Mutations in a minibinder against a Paenibacillus BC1872 family protein

The target was a BC1872 family protein from Paenibacillus, possibly a single domain of it.

Target sequence: MTLTRKEILAKKPGKELNEHVMRHIFNMKKDPEGASFTWVHEVDGDIVDWQPAYFSPSTNMSAAWEVVEKMRQNKIYMDIRVWPDEYQVLPHQDENNKLIDRWIVRSPSLPEAICKAALLAVLNL

Starting binder sequence: MTKQEFDDLVEMIGARIMWEAYGDQLKKSHKESRKEYRELSKETDIIFEEVKAVLRELLPPLVDEDN

Modelled complex:
């Protein structure tokens, strides 16, 4: 199933948007052999990272900041601007710090804007 | 509250309790014994049943989410 730019921008903050963040940004899947409400990152049959199901980056700023840090590790640097009625997240790609206009997201909710901008960047939409 | 909202709340609360109480042990058992990890994981499911029971006692009846 292929996500589109329109589908990402239309998602409400909540469970579905969080799951897209887990799958596409953190490269995690639900644990098939263990705790039912756990996200895992598996490499060569070994679990190398865990994230609990209550991790809610689209509604919780502490969790959203982990998305910002993950994107930084992937060399996508997220500028955040504060406006009177909304936040703006502006992703910059690679060592030349190039702003990619189509990945810019505006929202009254900063966690929402971070998650959506990160998804657009990772999926190159 | 709809059934989906209720289920999501159970998941959120239960997962928090599970990871606070058993998170380190779950990680250790996975490295040491696959059998022990699976058994411990199943035992933690009781947390979610207890959360569900408490919420059903405390919250108003669920409503249909047909709309």

No experiment stands behind the structures or binding outcomes described here; all are computed predictions.

The first design made the mutation Met12Gln in the binder's first helix. Met12 had no contacts to assign, because the starting binder could not be placed reliably on the target. The mutation was expected to help greatly, and this design became the incumbent, the best so far and the base for further mutations. Gln12 lay against target Tyr54 and hydrogen-bonded to target Ser56. Glutamine is about as long as methionine but ends in a polar amide, which probably helped fix the helix in one position.

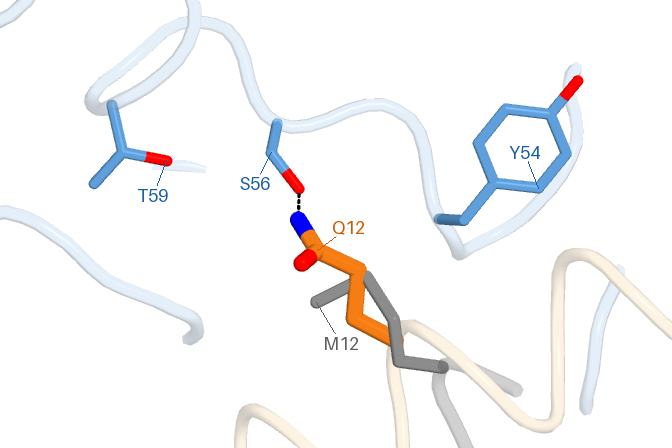
Met12Gln near target Tyr54, Ser56 and Thr59, with the old side chain in gray, the new one in orange and target residues in blue. Here and below, any dashes link polar atoms that lie close in one sampled model; some don't hold up in repeat predictions, and the text doesn't count them.

Ala15Glu, Arg16Asp and Tyr37Arg were tried together. Binder Ala15 had rested on target Ala53 and Tyr54, and binder Arg16 on the same tyrosine. Binder Tyr37, in the second helix, had hydrogen-bonded to target Asp31 and contacted Gly34, Ile47 and Trp50. The combination was expected to hurt badly. The binder shifted, with Glu15 forming a salt bridge to target Lys15 while Asp16 and Arg37 only grazed the surface. The new charge pair apparently could not replace the packing around target Tyr54 and Trp50.

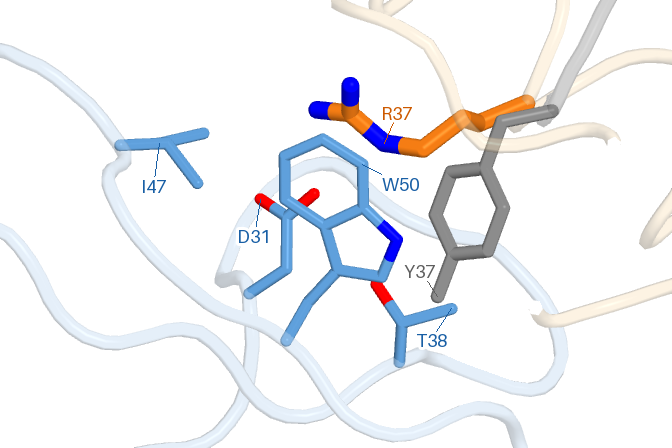
Tyr37Arg near target Asp31, Ile47 and Trp50, with the old binder overlaid on the new pose.

The next design combined Gln12His, Glu20Arg and Tyr37Val. Binder Gln12 had engaged target Tyr54 and Ser56, Glu20 had brushed Tyr54, and Tyr37 had spanned target Asp31, Gly34, Ile47 and Trp50. These mutations were expected to hurt a great deal. His12 stayed on Tyr54 without the Ser56 hydrogen bond, Arg20 found no lasting partner, and Val37 reached only target Glu33. Both the missing hydrogen bond and valine's short reach may have contributed.

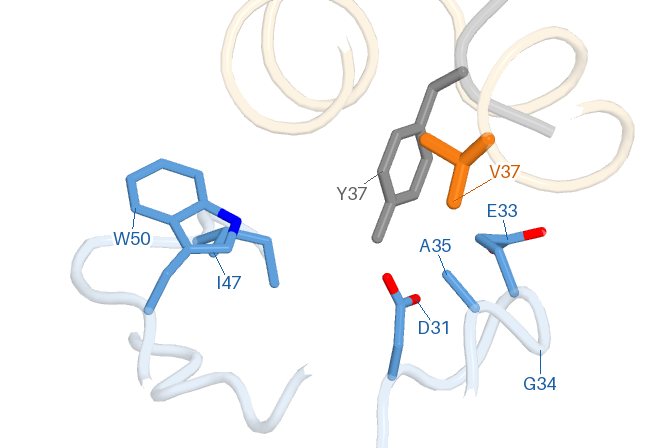
Tyr37Val with target Asp31, Glu33, Gly34, Ile47 and Trp50.

Asp45Arg was tested alone. In the binder's second helix, Asp45 had sat against the target loop at Ala35 and Ser36, hydrogen-bonding to both the backbone and side chain of the serine. The swap was expected to hurt. Arg45 bonded instead to the backbone of target Pro32 and Gly34, and binder Ser41 lost its packing against target Ala35. A short hydrogen-bond acceptor seemed to fit this loop better than a long, flexible donor.

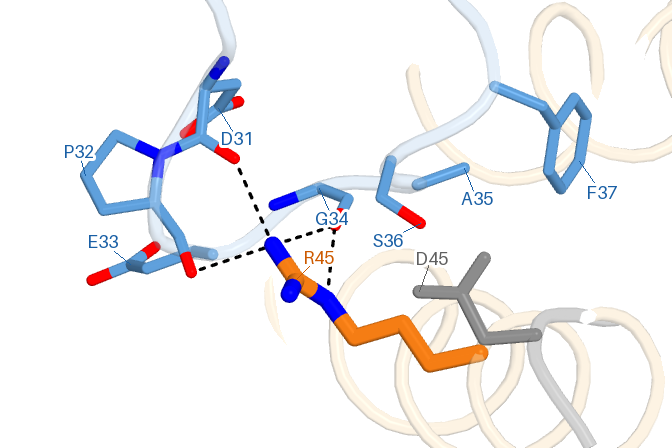
Asp45Arg beside the target loop from Asp31 to Phe37.

Another design joined Asp45Arg with Asp8Met and Glu11Val. Binder Asp8 had lightly touched target Gly14 and Lys15, Glu11 had skimmed Lys15, and Asp45 had held target Ala35 and Ser36. Together they were expected to hurt severely, and no reliable binding arrangement emerged. Since Asp45Arg alone had cost less, removing two acids near the positive Lys15 plausibly added to the damage.

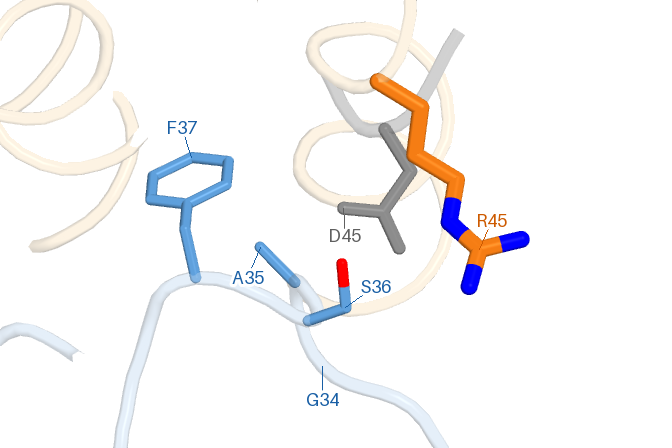
Asp45Arg overlaid on the earlier design's pose, near target Gly34, Ala35, Ser36 and Phe37.

Glu11Asp, Gln12Phe and Ser41Ala followed. Binder Glu11 had been at the edge of target Lys15, and Gln12 on target Tyr54 and Ser56. Binder Ser41 had nestled against target Gly34 and Ala35, with a hydrogen bond to the latter's backbone. The set was expected to make little difference, so the incumbent stayed. Asp11 gained a salt bridge to Lys15, while Phe12 and Ala41 kept the packing but gave up the hydrogen bonds. Gains and losses may have cancelled, and the Ser56 bond was evidently dispensable in this setting.

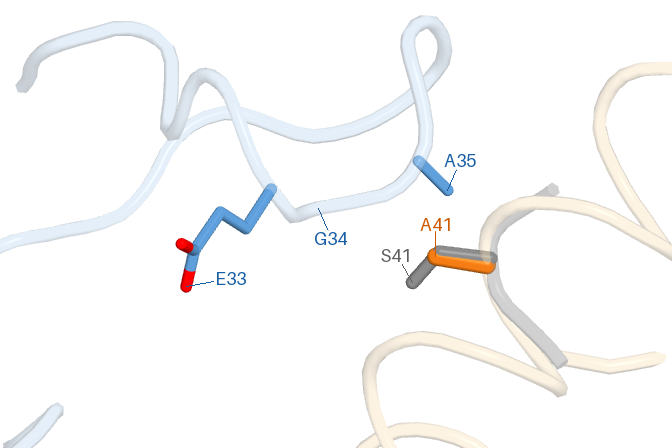
Ser41Ala next to target Glu33, Gly34 and Ala35.

Glu11Gln, Arg34Leu and Phe48Met altered both helices. Binder Glu11 had made marginal contact with target Lys15, Arg34 had formed a salt bridge with target Glu33, and Phe48 had leaned on target Phe37. This design was expected to hurt binding. Gln11 contacted target Lys15 and Ala53 and bonded to the Ala53 backbone, but Leu34 had no stable partner and Met48 scarcely reached target Ser36 and Phe37. Losing a charge pair and an aromatic contact probably outweighed the gain.

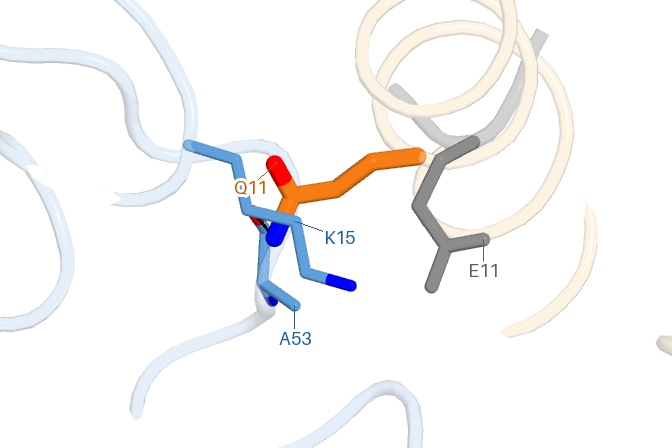
Glu11Gln with target Lys15 and Ala53.

Glu50Ala changed a residue in the binder's second helix that had no persistent contact with the target. It was expected to hurt substantially. Ala50 made no steady contact either, yet binder Ser41 and Asp45 lost interactions with target Ala35 and Ser36, while the first helix picked up others. The contacts at position 50 did not explain the result.

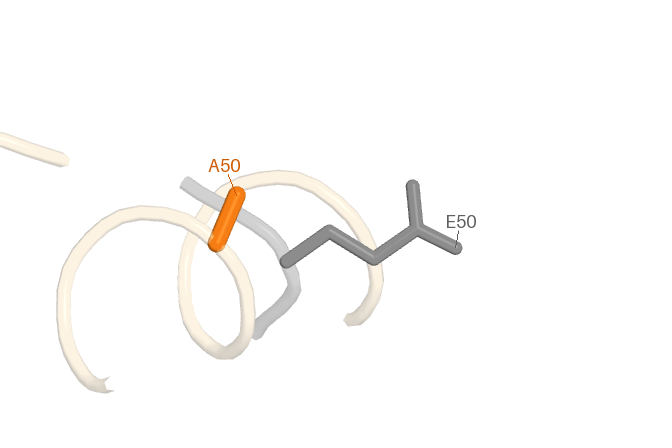
Glu50Ala, with no target residue near enough to draw.

Leu26Val shortened a side chain in the binder's first helix that had rested against target Phe37. This single mutation was expected to hurt greatly, leaving the binder without a dependable placement. Valine branches close to the backbone and favors helices less than leucine does, so it may have fallen short of Phe37, weakened the helix, or both.

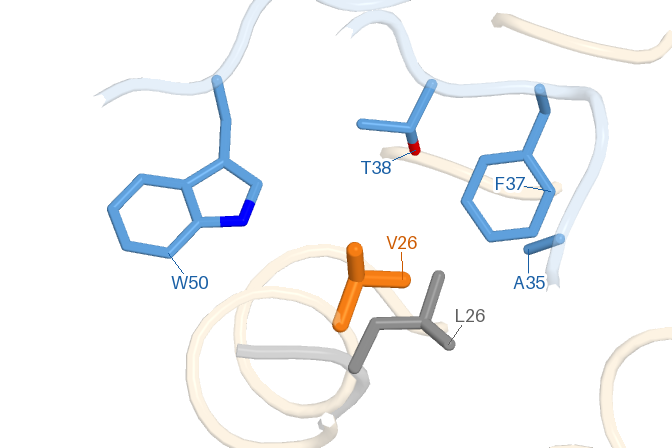
Leu26Val near target Ala35, Phe37, Thr38 and Trp50.

Arg16Phe, Arg38Lys and Ser41Phe came next. Binder Arg16 had lain on target Tyr54, Arg38 had paired with target Glu33, and Ser41 had fitted against target Gly34 and Ala35. The expectation was that they would hurt considerably. Phe16 and Lys38 preserved their predecessors' contacts. Phe41 covered target Glu33 through Ala35 without the backbone hydrogen bond, and binder Asp45 lost its packing on target Ser36. Crowding of the loop by the ring was a plausible cause, though that mutation was not tested alone.

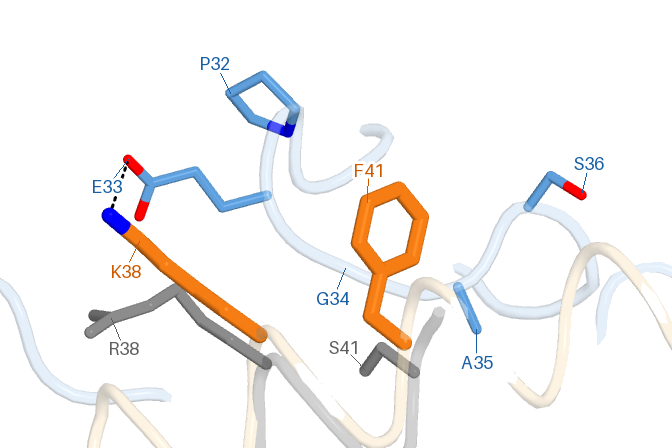
Ser41Phe and Arg38Lys along the target loop from Pro32 to Ser36.

Arg16Phe was also combined with Met18Phe and Trp19Leu. Binder Arg16 had touched target Tyr54, Met18 had touched target Phe37, and Trp19 had stretched across target Thr38, Trp50, Pro52 and Tyr54. The trio was expected to hurt badly, and the complex could no longer be modelled with confidence. Leucine probably could not cover the surface that tryptophan's double ring had, although either phenylalanine might also have interfered.

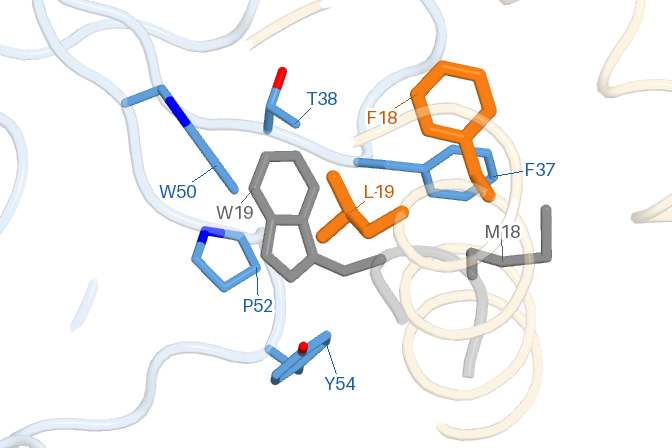
Trp19Leu and Met18Phe with target Phe37, Thr38, Trp50, Pro52 and Tyr54.

A further design carried His30Asp, Tyr37Thr and Asp45Glu. Binder His30 and Tyr37 had shared target Ile47 and Trp50, with Tyr37 also reaching Asp31 and Gly34, while binder Asp45 had gripped target Ala35 and Ser36. These changes were expected to hurt heavily. Asp30 and Glu45 made no lasting contacts, and Thr37 met only target Glu33. Small polar residues likely left the hydrophobic patch uncovered, and keeping the negative charge at position 45 did not preserve its hydrogen bonds here.

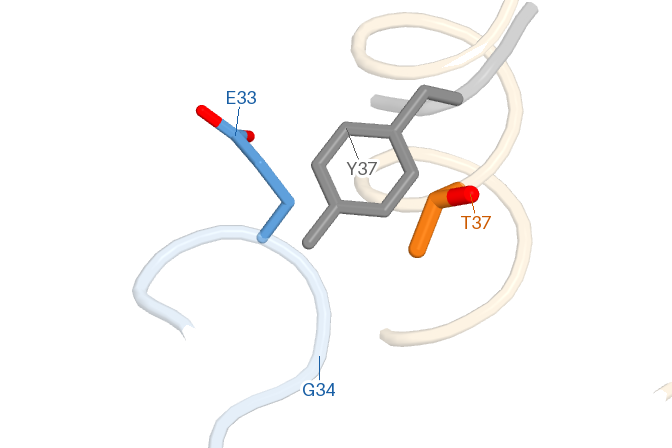
Tyr37Thr near target Glu33 and Gly34, with the old binder overlaid on the new pose.

Thr2Asp, Glu11Asp and His30Tyr were then introduced. Thr2, in the binder's opening loop, had lacked a steady partner, Glu11 had grazed target Lys15, and His30 had lain on target Ile47 and Trp50. The design was expected to help and became the incumbent, carrying these mutations forward with Met12Gln. Asp2 formed a salt bridge with target Lys12, and Asp11 another with Lys15, which binder Asp8 now also engaged. Tyr30 kept the ring packing and added hydrogen bonds to target Asp46 and the Ile47 backbone, while binder Arg34 switched from target Glu33 to Asp46. Both charge matching and the tyrosine hydroxyl may have contributed, but their shares could not be separated.

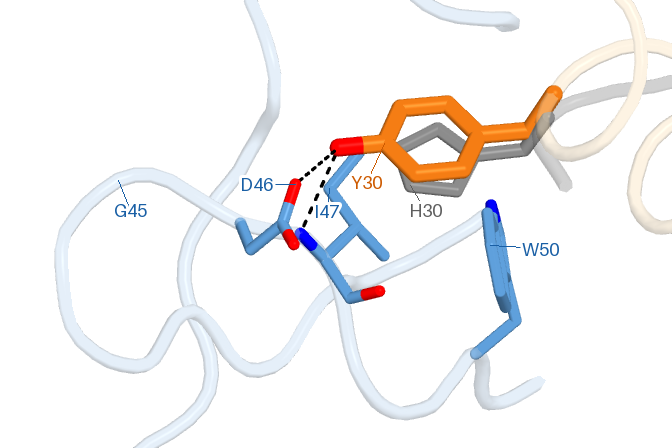
His30Tyr beside target Gly45, Asp46, Ile47 and Trp50.

Met18Trp, Trp19Tyr and Arg38Tyr were made on this new incumbent. Binder Met18 had contacted target Phe37, Trp19 the patch of target Thr38, Trp50, Pro52 and Tyr54, and Arg38 target Glu33. They were expected to hurt severely, and no trustworthy pose remained. Aromatic character alone was apparently insufficient; extra bulk at position 18 or a smaller ring at 19 could have spoiled the fit.

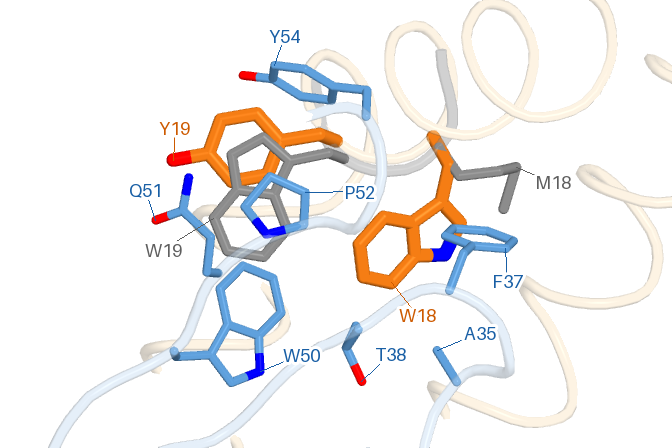
Trp19Tyr and Met18Trp among target Phe37, Thr38, Trp50, Pro52 and Tyr54.

Glu20Asp trimmed a binder side chain that had only brushed target Tyr54. It was expected neither to help nor to hurt, and was not kept. Asp20 had no stable target contact, suggesting that the original touch had contributed little.

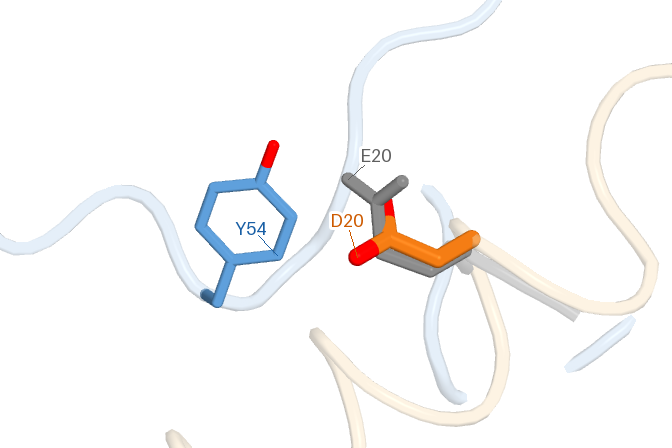
Glu20Asp near target Tyr54.

The next design brought together Ala15Ser, Trp19Phe and Tyr30Lys. Binder Ala15 had sat on target Ala53 and Tyr54, Trp19 on target Thr38, Trp50, Pro52 and Tyr54, and Tyr30 on target Asp46, Ile47 and Trp50. This was expected to hurt a great deal. Ser15 kept its contacts, but Phe19 missed Thr38. Lys30 formed salt bridges with target Asp31 and Glu42 and still touched Ile47, while losing Trp50 and the tyrosine's hydrogen bonds. Binder Tyr37 also lost interactions with Ile47 and Trp50. The new charge pairs seemed a poor exchange for well-seated rings.

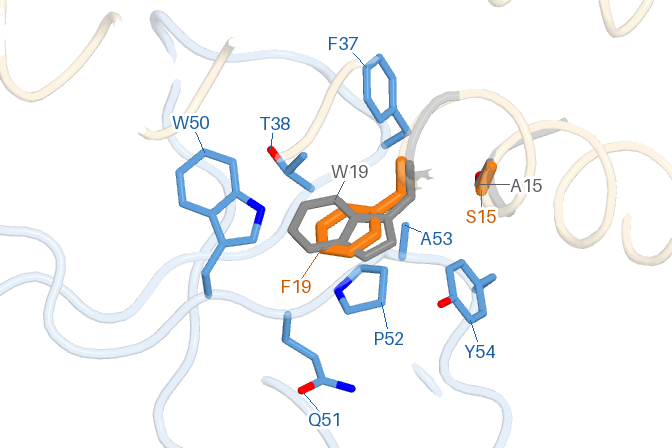
Trp19Phe and Ala15Ser with target Thr38, Trp50, Pro52, Ala53 and Tyr54.

Val63Leu lay in the binder's tail, where valine had made no regular contact with the target. Binding was expected to stay about the same, and the incumbent was retained. Leu63 likewise found no partner, as might be expected of a conservative change outside the interface.

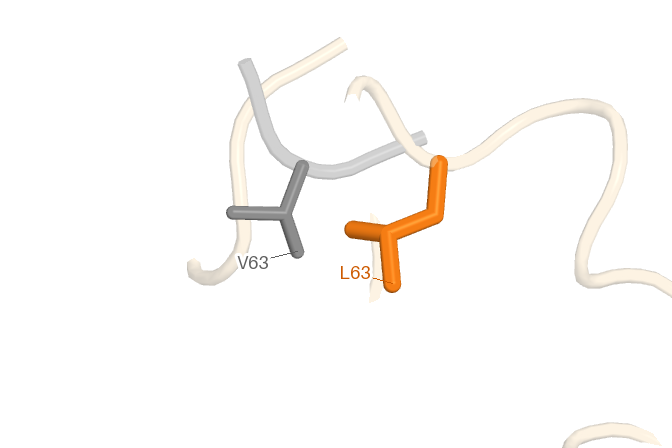
Val63Leu, with the old binder overlaid on the new pose and no target residue near enough to draw.

Tyr30His was tried with Ser41Tyr and Thr44Glu. Binder Tyr30 had engaged target Asp46, Ile47 and Trp50, Ser41 had met target Gly34 and Ala35, and Thr44 had touched target Phe37. The mutations were expected to hurt markedly. All three new residues retained the packing, but the hydrogen bonds from positions 30 and 41 disappeared, and binder Tyr37 came off target Gly34. Those losses, bulk beside the loop and a charge against Phe37 were all possible causes.

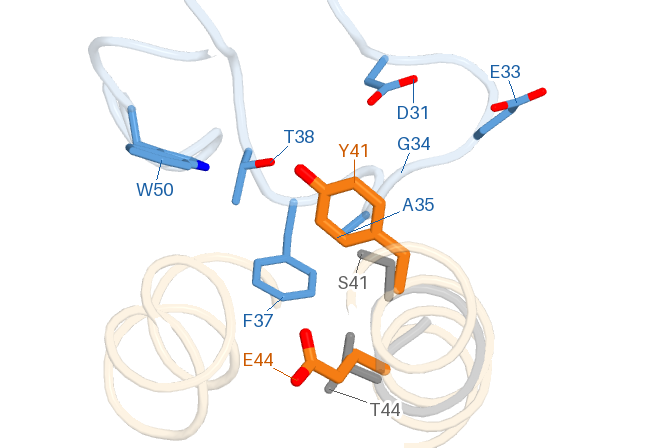
Ser41Tyr and Thr44Glu near target Glu33, Gly34, Ala35 and Phe37.

Trp19Phe, Tyr30Ala and Arg34His formed another design. Binder Trp19 had covered target Thr38, Trp50, Pro52 and Tyr54, Tyr30 had held target Asp46, Ile47 and Trp50, and Arg34 had paired with Asp46. The set was expected to hurt. Phe19 exchanged Trp50 for target Phe37, Ala30 touched only Trp50, and His34 had no steady partner. Binder Tyr37 also lost its hydrogen bond to Trp50. A looser hold on the target strand bearing Asp46, Ile47 and Trp50 was the likely reason.

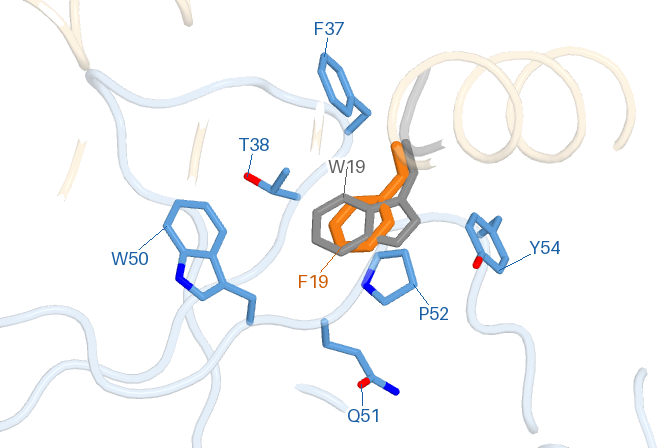
Trp19Phe with target Phe37, Thr38, Trp50, Pro52 and Tyr54.

The best design overall carried Thr2Asp, Glu11Asp, Met12Gln and His30Tyr. Together these were expected to help greatly relative to the start, and the interface was predicted with confidence.

Final binder sequence: MDKQEFDDLVDQIGARIMWEAYGDQLKKSYKESRKEYRELSKETDIIFEEVKAVLRELLPPLVDEDN

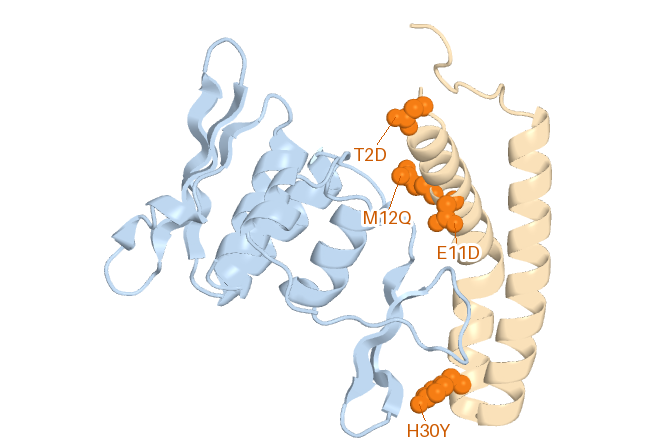
The whole final complex, with the target in pale blue, the binder in pale orange and side chains that differ from the start as orange spheres.

The predictions favored a binder that covered the target's exposed hydrophobic residues and made hydrogen bonds around them. On the binder, that meant tryptophan at 19 across target Thr38, Trp50, Pro52 and Tyr54, and tyrosines at 30 and 37 over target Ile47 and Trp50, within bonding reach of target Asp46 and Asp31. Binder Met18, Leu26, Thr44 and Phe48 surrounded target Phe37, while binder Ala15 and Arg16 lay against target Tyr54. Glutamine at binder position 12 was strongly preferred to methionine, although phenylalanine was tolerated in one combination.

At the polar edges, the predictions favored a small residue at binder position 41 and aspartate at 45, against the target loop from Gly34 to Ser36. The best design also offered aspartates at 2, 8 and 11 to target Lys12 and Lys15, and arginines at 34 and 38 to target Asp46 and Glu33. The clearest mutations to avoid, each tested alone, were Leu26Val, Asp45Arg and Glu50Ala, the last despite its lack of direct contact. Combined mutations also argued against shrinking binder Trp19, replacing either tyrosine, putting a large ring at 41, or trading established packing for new salt bridges.